# Fitting a nanobody to a helical surface of a STAS/SEC14 domain protein

The surface covered by the nanobody was mostly helical. It was formed by two stretches of the target, a STAS/SEC14 domain-containing protein from Chloroflexota: a loop running into a helix, and another helix farther along the chain. Together they presented aliphatic and aromatic side chains alongside polar and charged ones.

Target sequence: MEWKIEYLADEKLLYIKTKGVLTKEEANSMLRDVVQAMGKYACQKQLVDHRDTVFELTILEYYERPDINKEIGMPYTWKIAMVFKELTENTRFMETVFRNRGYNFRQFDDIDEARAWVLGE

Starting nanobody: QLQLVESGGGLVQAGGSMRLSCAASGSISKYIMGWHRQAPGKQRELVAAILDDDPVYDDSVKGRFTISRDNTKNTVYLQMNSLKVEDTAVYYCARWDLKNLGDYYWGQGTQVTVSS

All structures and outcomes here were predictions, with no affinity measurements behind them. Residues are numbered sequentially along each chain, without an antibody numbering scheme.

In the starting model, binder I32 in CDR1 lay against target I59 and Y63. CDR2 reached target Y63, T96, N100 and R101, while CDR3 met target L57, T58, I59 and E89. From the binder framework, L46 rested on target F93 and T96, and D59 formed a salt bridge with target R99. Each step altered the parent sequence, meaning the best design so far, and was judged against it. All changes were in the binder.

## CDR2 and CDR3 across the two helices

In step 1, V56I outperformed the starting sequence in silico. The valine, in CDR2, had touched target Y63, T96 and N100; isoleucine touched Y63, F93 and N100. Its extra carbon probably extended a hydrophobic, β-branched side chain toward the target's F93 ring. The variant became the parent sequence.

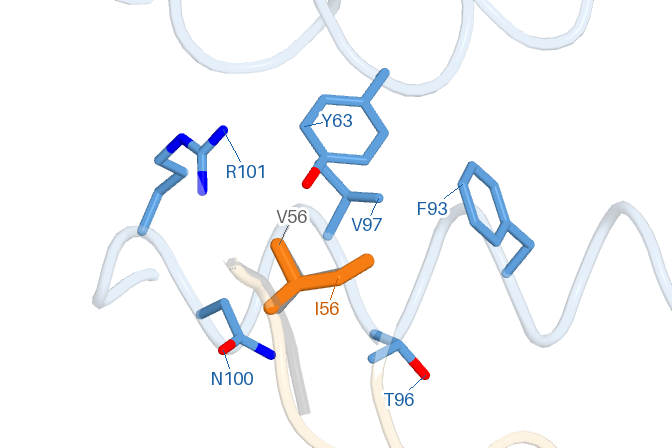
V56I near target Y63, F93, T96 and N100, with the old side chain gray, the new one orange and target residues blue. Throughout, dashed lines are the polar contacts of just the one model drawn; the discussion ignores those that don't recur across predictions.

Step 2 combined I56K with W96R, and the modelled interface deteriorated severely. Binder I56 had contacted target Y63, F93 and N100, and W96 in CDR3 had covered target I59. The variant could not be placed reliably, so its contacts were unknown. Putting positive charges against largely nonpolar surfaces was a plausible cause, although neither change was tested alone.

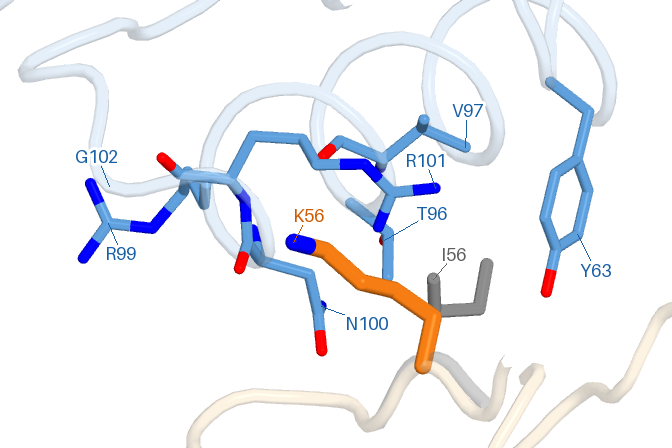
I56K, with the variant laid onto the earlier pose, near target Y63, T96, V97 and N100.

L101R, in step 3, left the modelled interface about as good as before. The CDR3 leucine had lain along target L57, T58 and Y62; arginine kept L57 and made a backbone hydrogen bond to target N90. Binder N100 gained a main-chain hydrogen bond with target I59, while binder Y104 lost its bond to target E89. Gains and losses may have cancelled, and the parent sequence stayed.

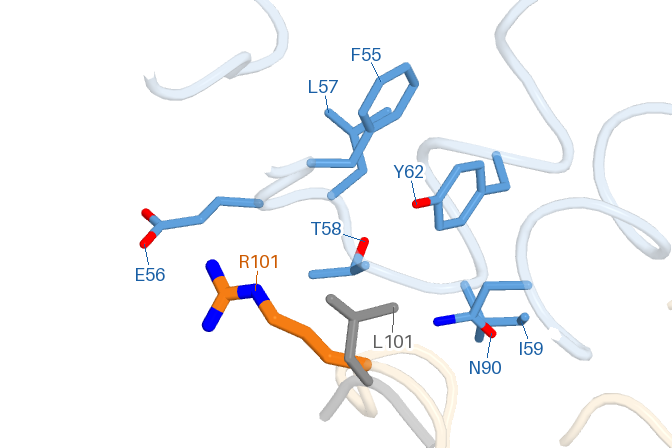
L101R beside target L57, T58, Y62 and N90.

Step 4 paired L101R with Y104P, and the modelled interface improved. Arginine exchanged the leucine's contacts for target E56 and the backbone bond to target N90, and binder N100 again bonded to target I59. Proline made no lasting contact where tyrosine had engaged target E89. Because L101R alone had been neutral, Y104P made the difference in this background, perhaps by restricting the shape of CDR3. Both changes were carried forward.

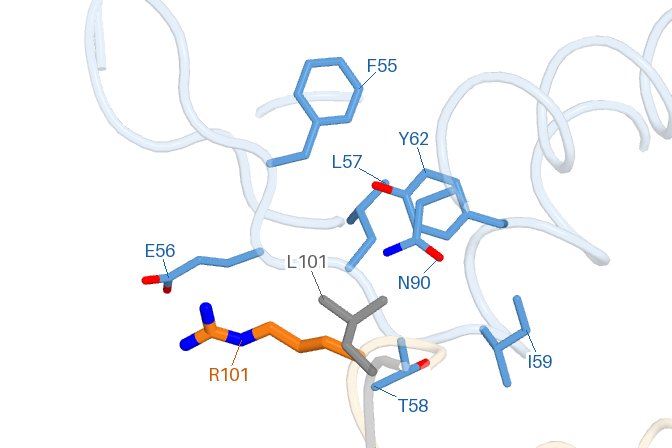
L101R among target E56, L57, I59 and N90.

With I56L and R101P, step 5 underperformed in silico. Binder I56 by now reached target Y63, F93, T96, V97 and N100, whereas leucine missed T96 and V97. Proline retained the backbone bond to target N90 but left target E56. The bond between binder N100 and target I59 also vanished, and binder D54 bonded differently to target Y63. Either altered branching or a constrained loop could have been responsible, and neither change was kept.

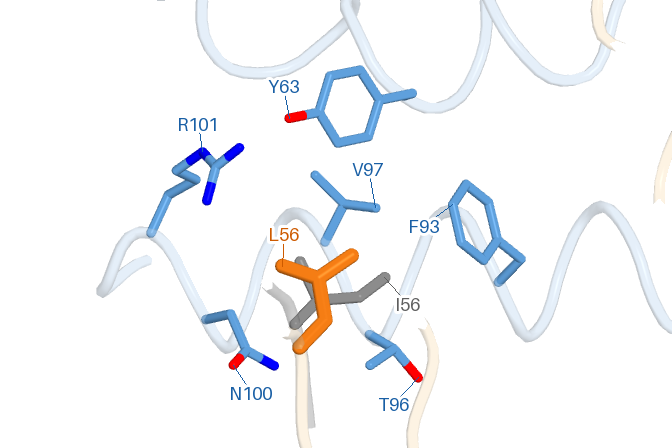
I56L facing target Y63, F93, T96, V97 and N100.

## The target's I59–Y63 face and its neighboring loop

Step 6 introduced I32L and P55Y, which together underperformed by a wide margin in silico. At binder position 32, leucine kept target I59 but traded Y63 for F93. The CDR2 proline had grazed target Y63, N100 and R101; tyrosine grazed only N100. Binder L98 shifted from target L60 to I59, and binder D54 replaced its backbone bond to target Y63 with another hydrogen bond. The proline may have helped shape CDR2, but its role was not isolated.

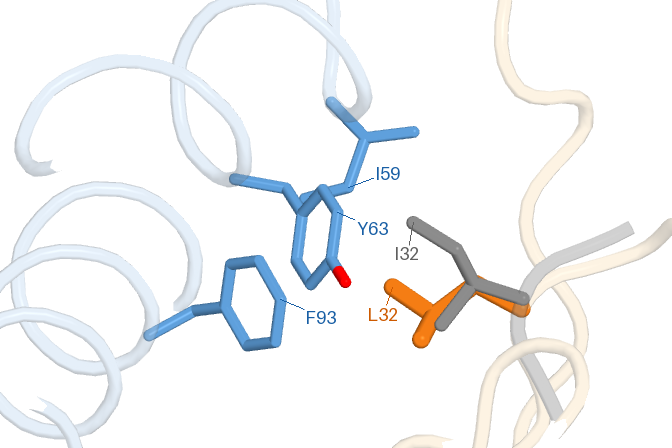
I32L beside target I59, Y63 and F93.

The modelled interface improved in step 7, with K99E and N100S in CDR3. Lysine had brushed target T58, and glutamate brushed T58 and L60. Serine made the same main-chain bond to target I59 as asparagine. These nearly identical contacts did not explain the gain, which might have reflected loop conformation or charge. The pair entered the parent sequence.

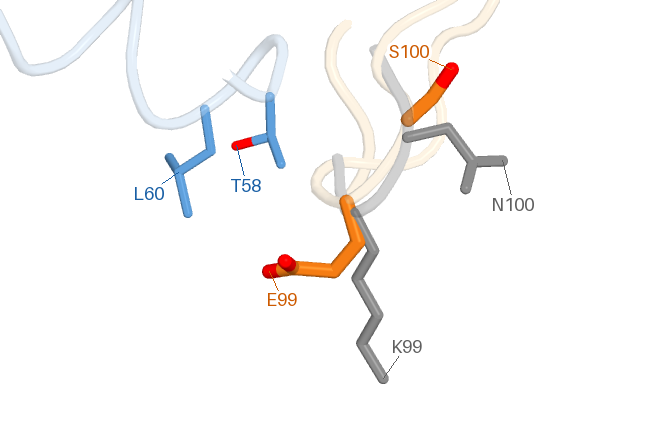
N100S and K99E near target T58 and L60.

Step 8 made Y57K and R101Y, and the modelled interface deteriorated sharply. Binder Y57 in CDR2 had formed a backbone hydrogen bond to target N100, but lysine found no stable partner. Binder R101 had lain along target E56, L57 and T58 and bonded to N90; tyrosine instead met target R99. The nanobody had adopted a different pose, suggesting that the pair disturbed the contacts that oriented it.

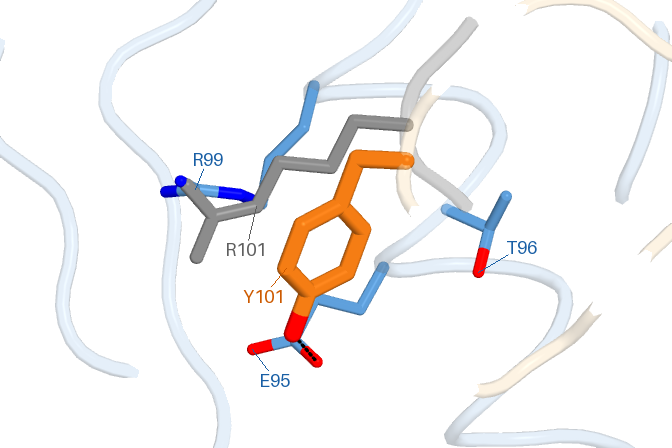
R101Y, with the old binder laid onto the new pose, near target E95, T96 and R99.

## Around target Y63 and F93

In step 9, A49Q and Y57Q underperformed the parent sequence in silico. The CDR2 alanine had only skimmed target Y63 and F93, while glutamine pressed against F93. Binder position 57 kept its backbone bond to target N100. However, binder I32 and I56 lost their packing against target Y63, and binder D54 lost its backbone bond there. Added bulk at position 49 may have shifted its neighbors.

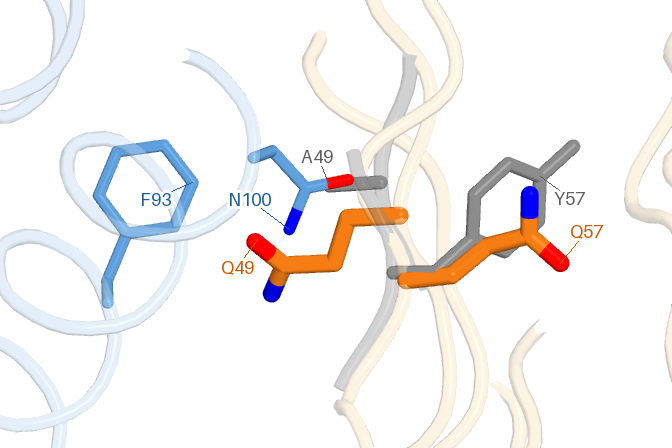
Y57Q and A49Q with target F93 and N100.

A49I and I56S followed in step 10, and the modelled interface deteriorated. Isoleucine at position 49 reached target F93 more fully than alanine had. Serine at position 56, though, retained only target N100, giving up Y63, F93, T96 and V97. The new contact probably could not compensate for a small polar residue in that hydrophobic patch.

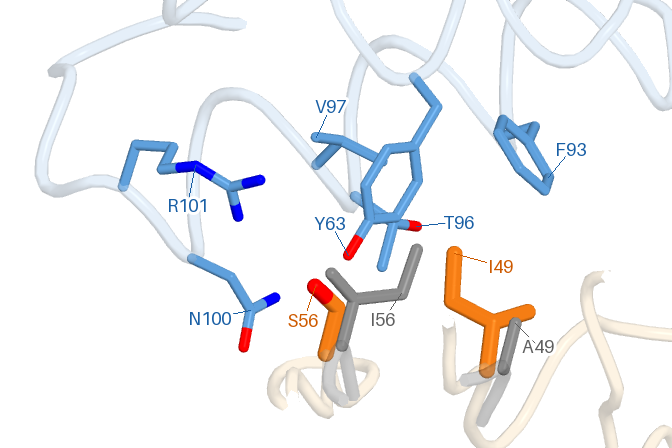
I56S and A49I near target Y63, F93, T96, V97 and N100.

Step 11, comprising I32V and E99I, roughly matched the parent sequence in silico. Valine preserved the contacts with target I59 and Y63, consistent with room for a smaller β-branched residue. Binder position 99 stayed peripheral, glancing off target T58 and no longer L60. Neither change was adopted.

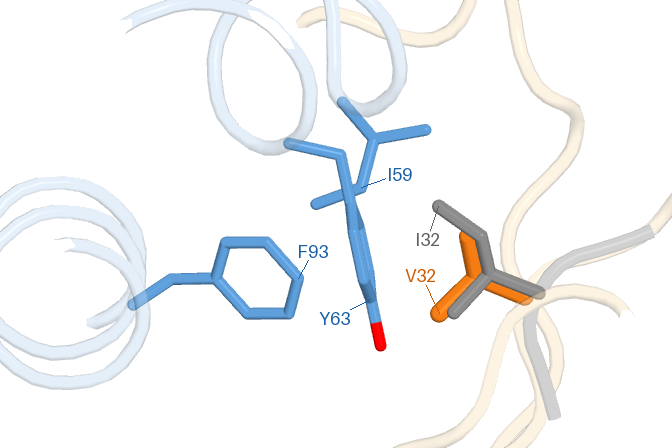
I32V next to target I59, Y63 and F93.

## CDR3 along target E56–I59

After L51I and S100T in step 12, the modelled interface was neither clearly better nor worse. Isoleucine in CDR2 still touched target Y63 but lacked the leucine's backbone bond, and binder I32, D54 and I56 also lost interactions with that tyrosine. Threonine kept the main-chain bond to target I59 and added packing there. Binder A49 settled against target F93, and binder W96 and G102 bonded to target N90. These gains apparently offset the losses, and the parent sequence was retained.

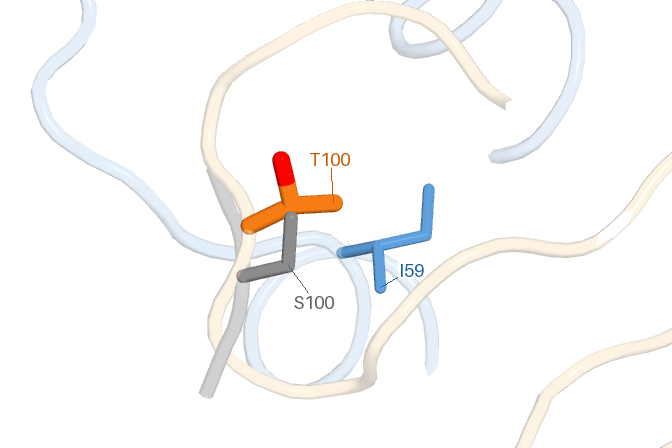
S100T beside target I59.

Step 13 restored two starting residues through S100N and R101L, and it underperformed in silico. Asparagine preserved the main-chain bond to target I59. Leucine, like arginine, lay along target E56, L57 and T58 and made a backbone bond to N90. The contacts therefore offered no explanation for the decline.

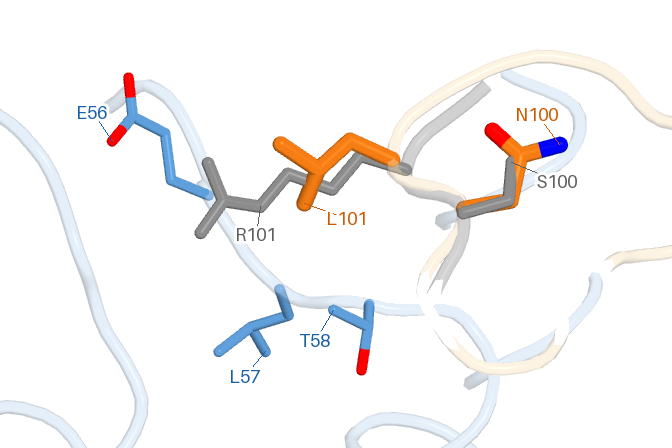
R101L and S100N alongside target E56, L57 and T58.

## CDR1 and CDR2 beside target Y63 and N100

I56T and Y57L, in step 14, greatly underperformed in silico. Threonine held target T96, V97 and N100 but lost the isoleucine's aromatic partners, Y63 and F93. Leucine maintained the backbone bond to target N100. Since threonine is also β-branched, branching alone seemed insufficient at binder position 56, although removing the neighboring tyrosine may also have mattered.

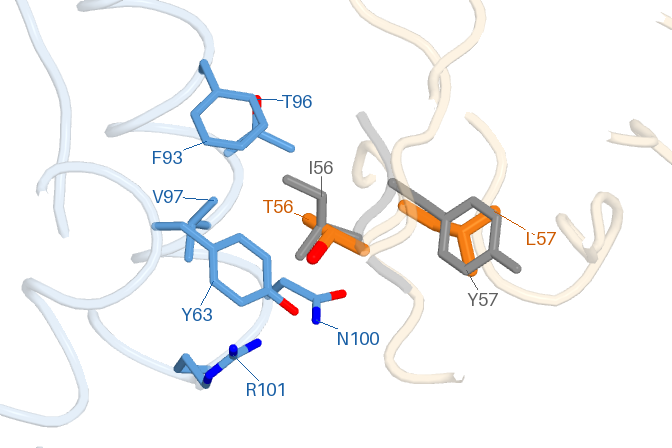
I56T and Y57L opposite target Y63, F93, T96, V97 and N100.

Step 15 brought I32F together with S100N, and the modelled interface deteriorated. Phenylalanine kept target I59 and Y63 and added F93, while asparagine preserved the bond to target I59. Binder I56, however, lost target Y63 and V97, and binder D54 lost its backbone bond to Y63. The larger ring may have crowded CDR2, but S100N, shared with step 13, could have contributed.

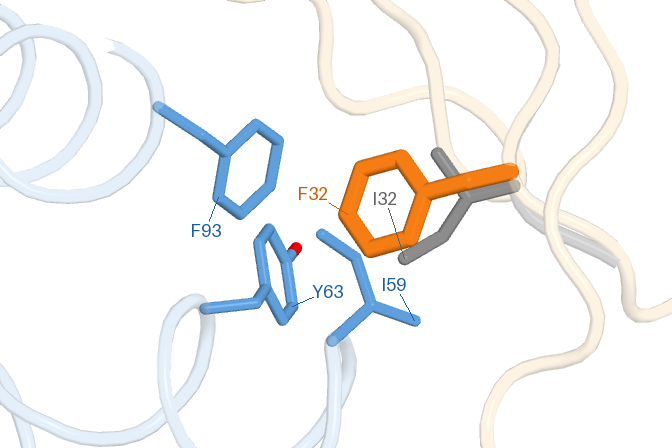
I32F among target I59, Y63 and F93.

A large deterioration of the modelled interface followed D54Q and P55F in step 16. Aspartate had supplied a salt bridge to target R101 and a backbone bond to target Y63; neutral glutamine merely rested on Y63. Of the proline's faint contacts, phenylalanine kept only target N100. Binder I56 lost target Y63 and binder W96 lost target F93, although binder W106 gained target E89. The missing charge, the missing proline or both could have accounted for the result.

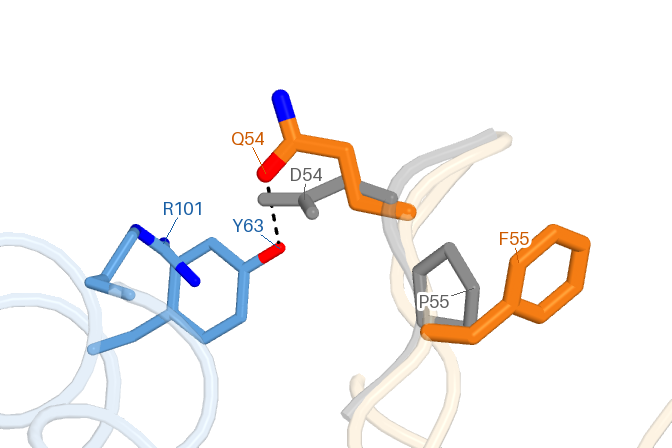
D54Q and P55F near target Y63 and R101.

In step 17, L51D underperformed in silico. Aspartate retained both the leucine's packing and its backbone bond with target Y63, so no lost contact explained the outcome. A likely cost was the partial removal of water from a carboxylate placed against an aromatic ring.

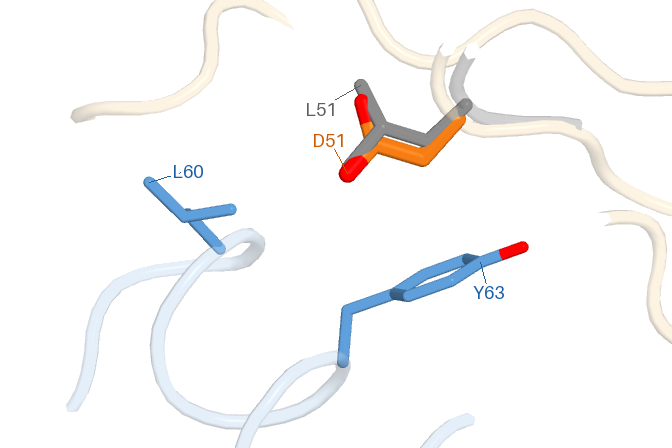
L51D beside target L60 and Y63.

## The interface as a whole

The best design was the parent sequence established in step 7, carrying V56I, K99E, N100S, L101R and Y104P. It far outperformed the starting nanobody in silico, and its interface was predicted with confidence.

Final nanobody: QLQLVESGGGLVQAGGSMRLSCAASGSISKYIMGWHRQAPGKQRELVAAILDDDPIYDDSVKGRFTISRDNTKNTVYLQMNSLKVEDTAVYYCARWDLESRGDPYWGQGTQVTVSS

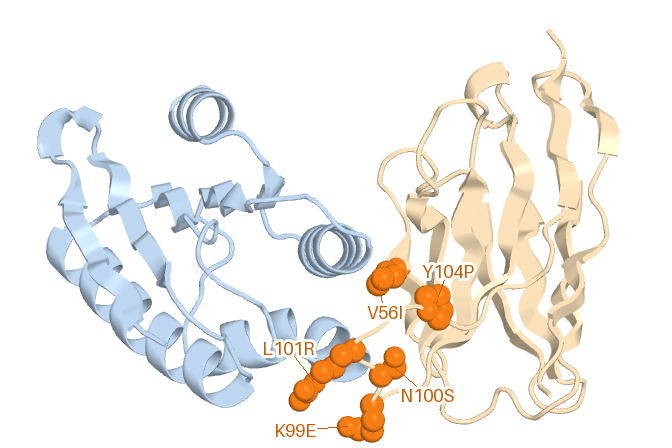
The whole final complex, with the target pale blue, the binder pale orange and side chains that differ from the start as orange spheres.

The predictions favored a hydrophobic center over target I59, Y63 and F93. Isoleucine suited binder position 56, and leucine was preferred to aspartate at 51. Binder position 32 accommodated isoleucine or valine, with binder W96 and L46 completing the nonpolar cover.

Around that center, the favored design placed acidic binder D54 and D59 against target R101 and R99, and binder H36 and Q43 hydrogen-bonded to target E89 and R92. Backbone bonds linked binder Y57 to target N100, binder L98 and S100 to target L60 and I59, and binder R101 to target N90. CDR3 fared best with E99, S100, R101 and P104, although the proline made no steady contact.

The predictions disfavored variants with polar residues or leucine at binder position 56, bulkier residues at 49, leucine or phenylalanine at 32, or replacements of binder D54, P55, Y57 or R101. Those changes came in pairs, so individual blame remained uncertain. Overall, the models favored a closely fitted nonpolar center with its surrounding backbone bonds and salt bridges preserved.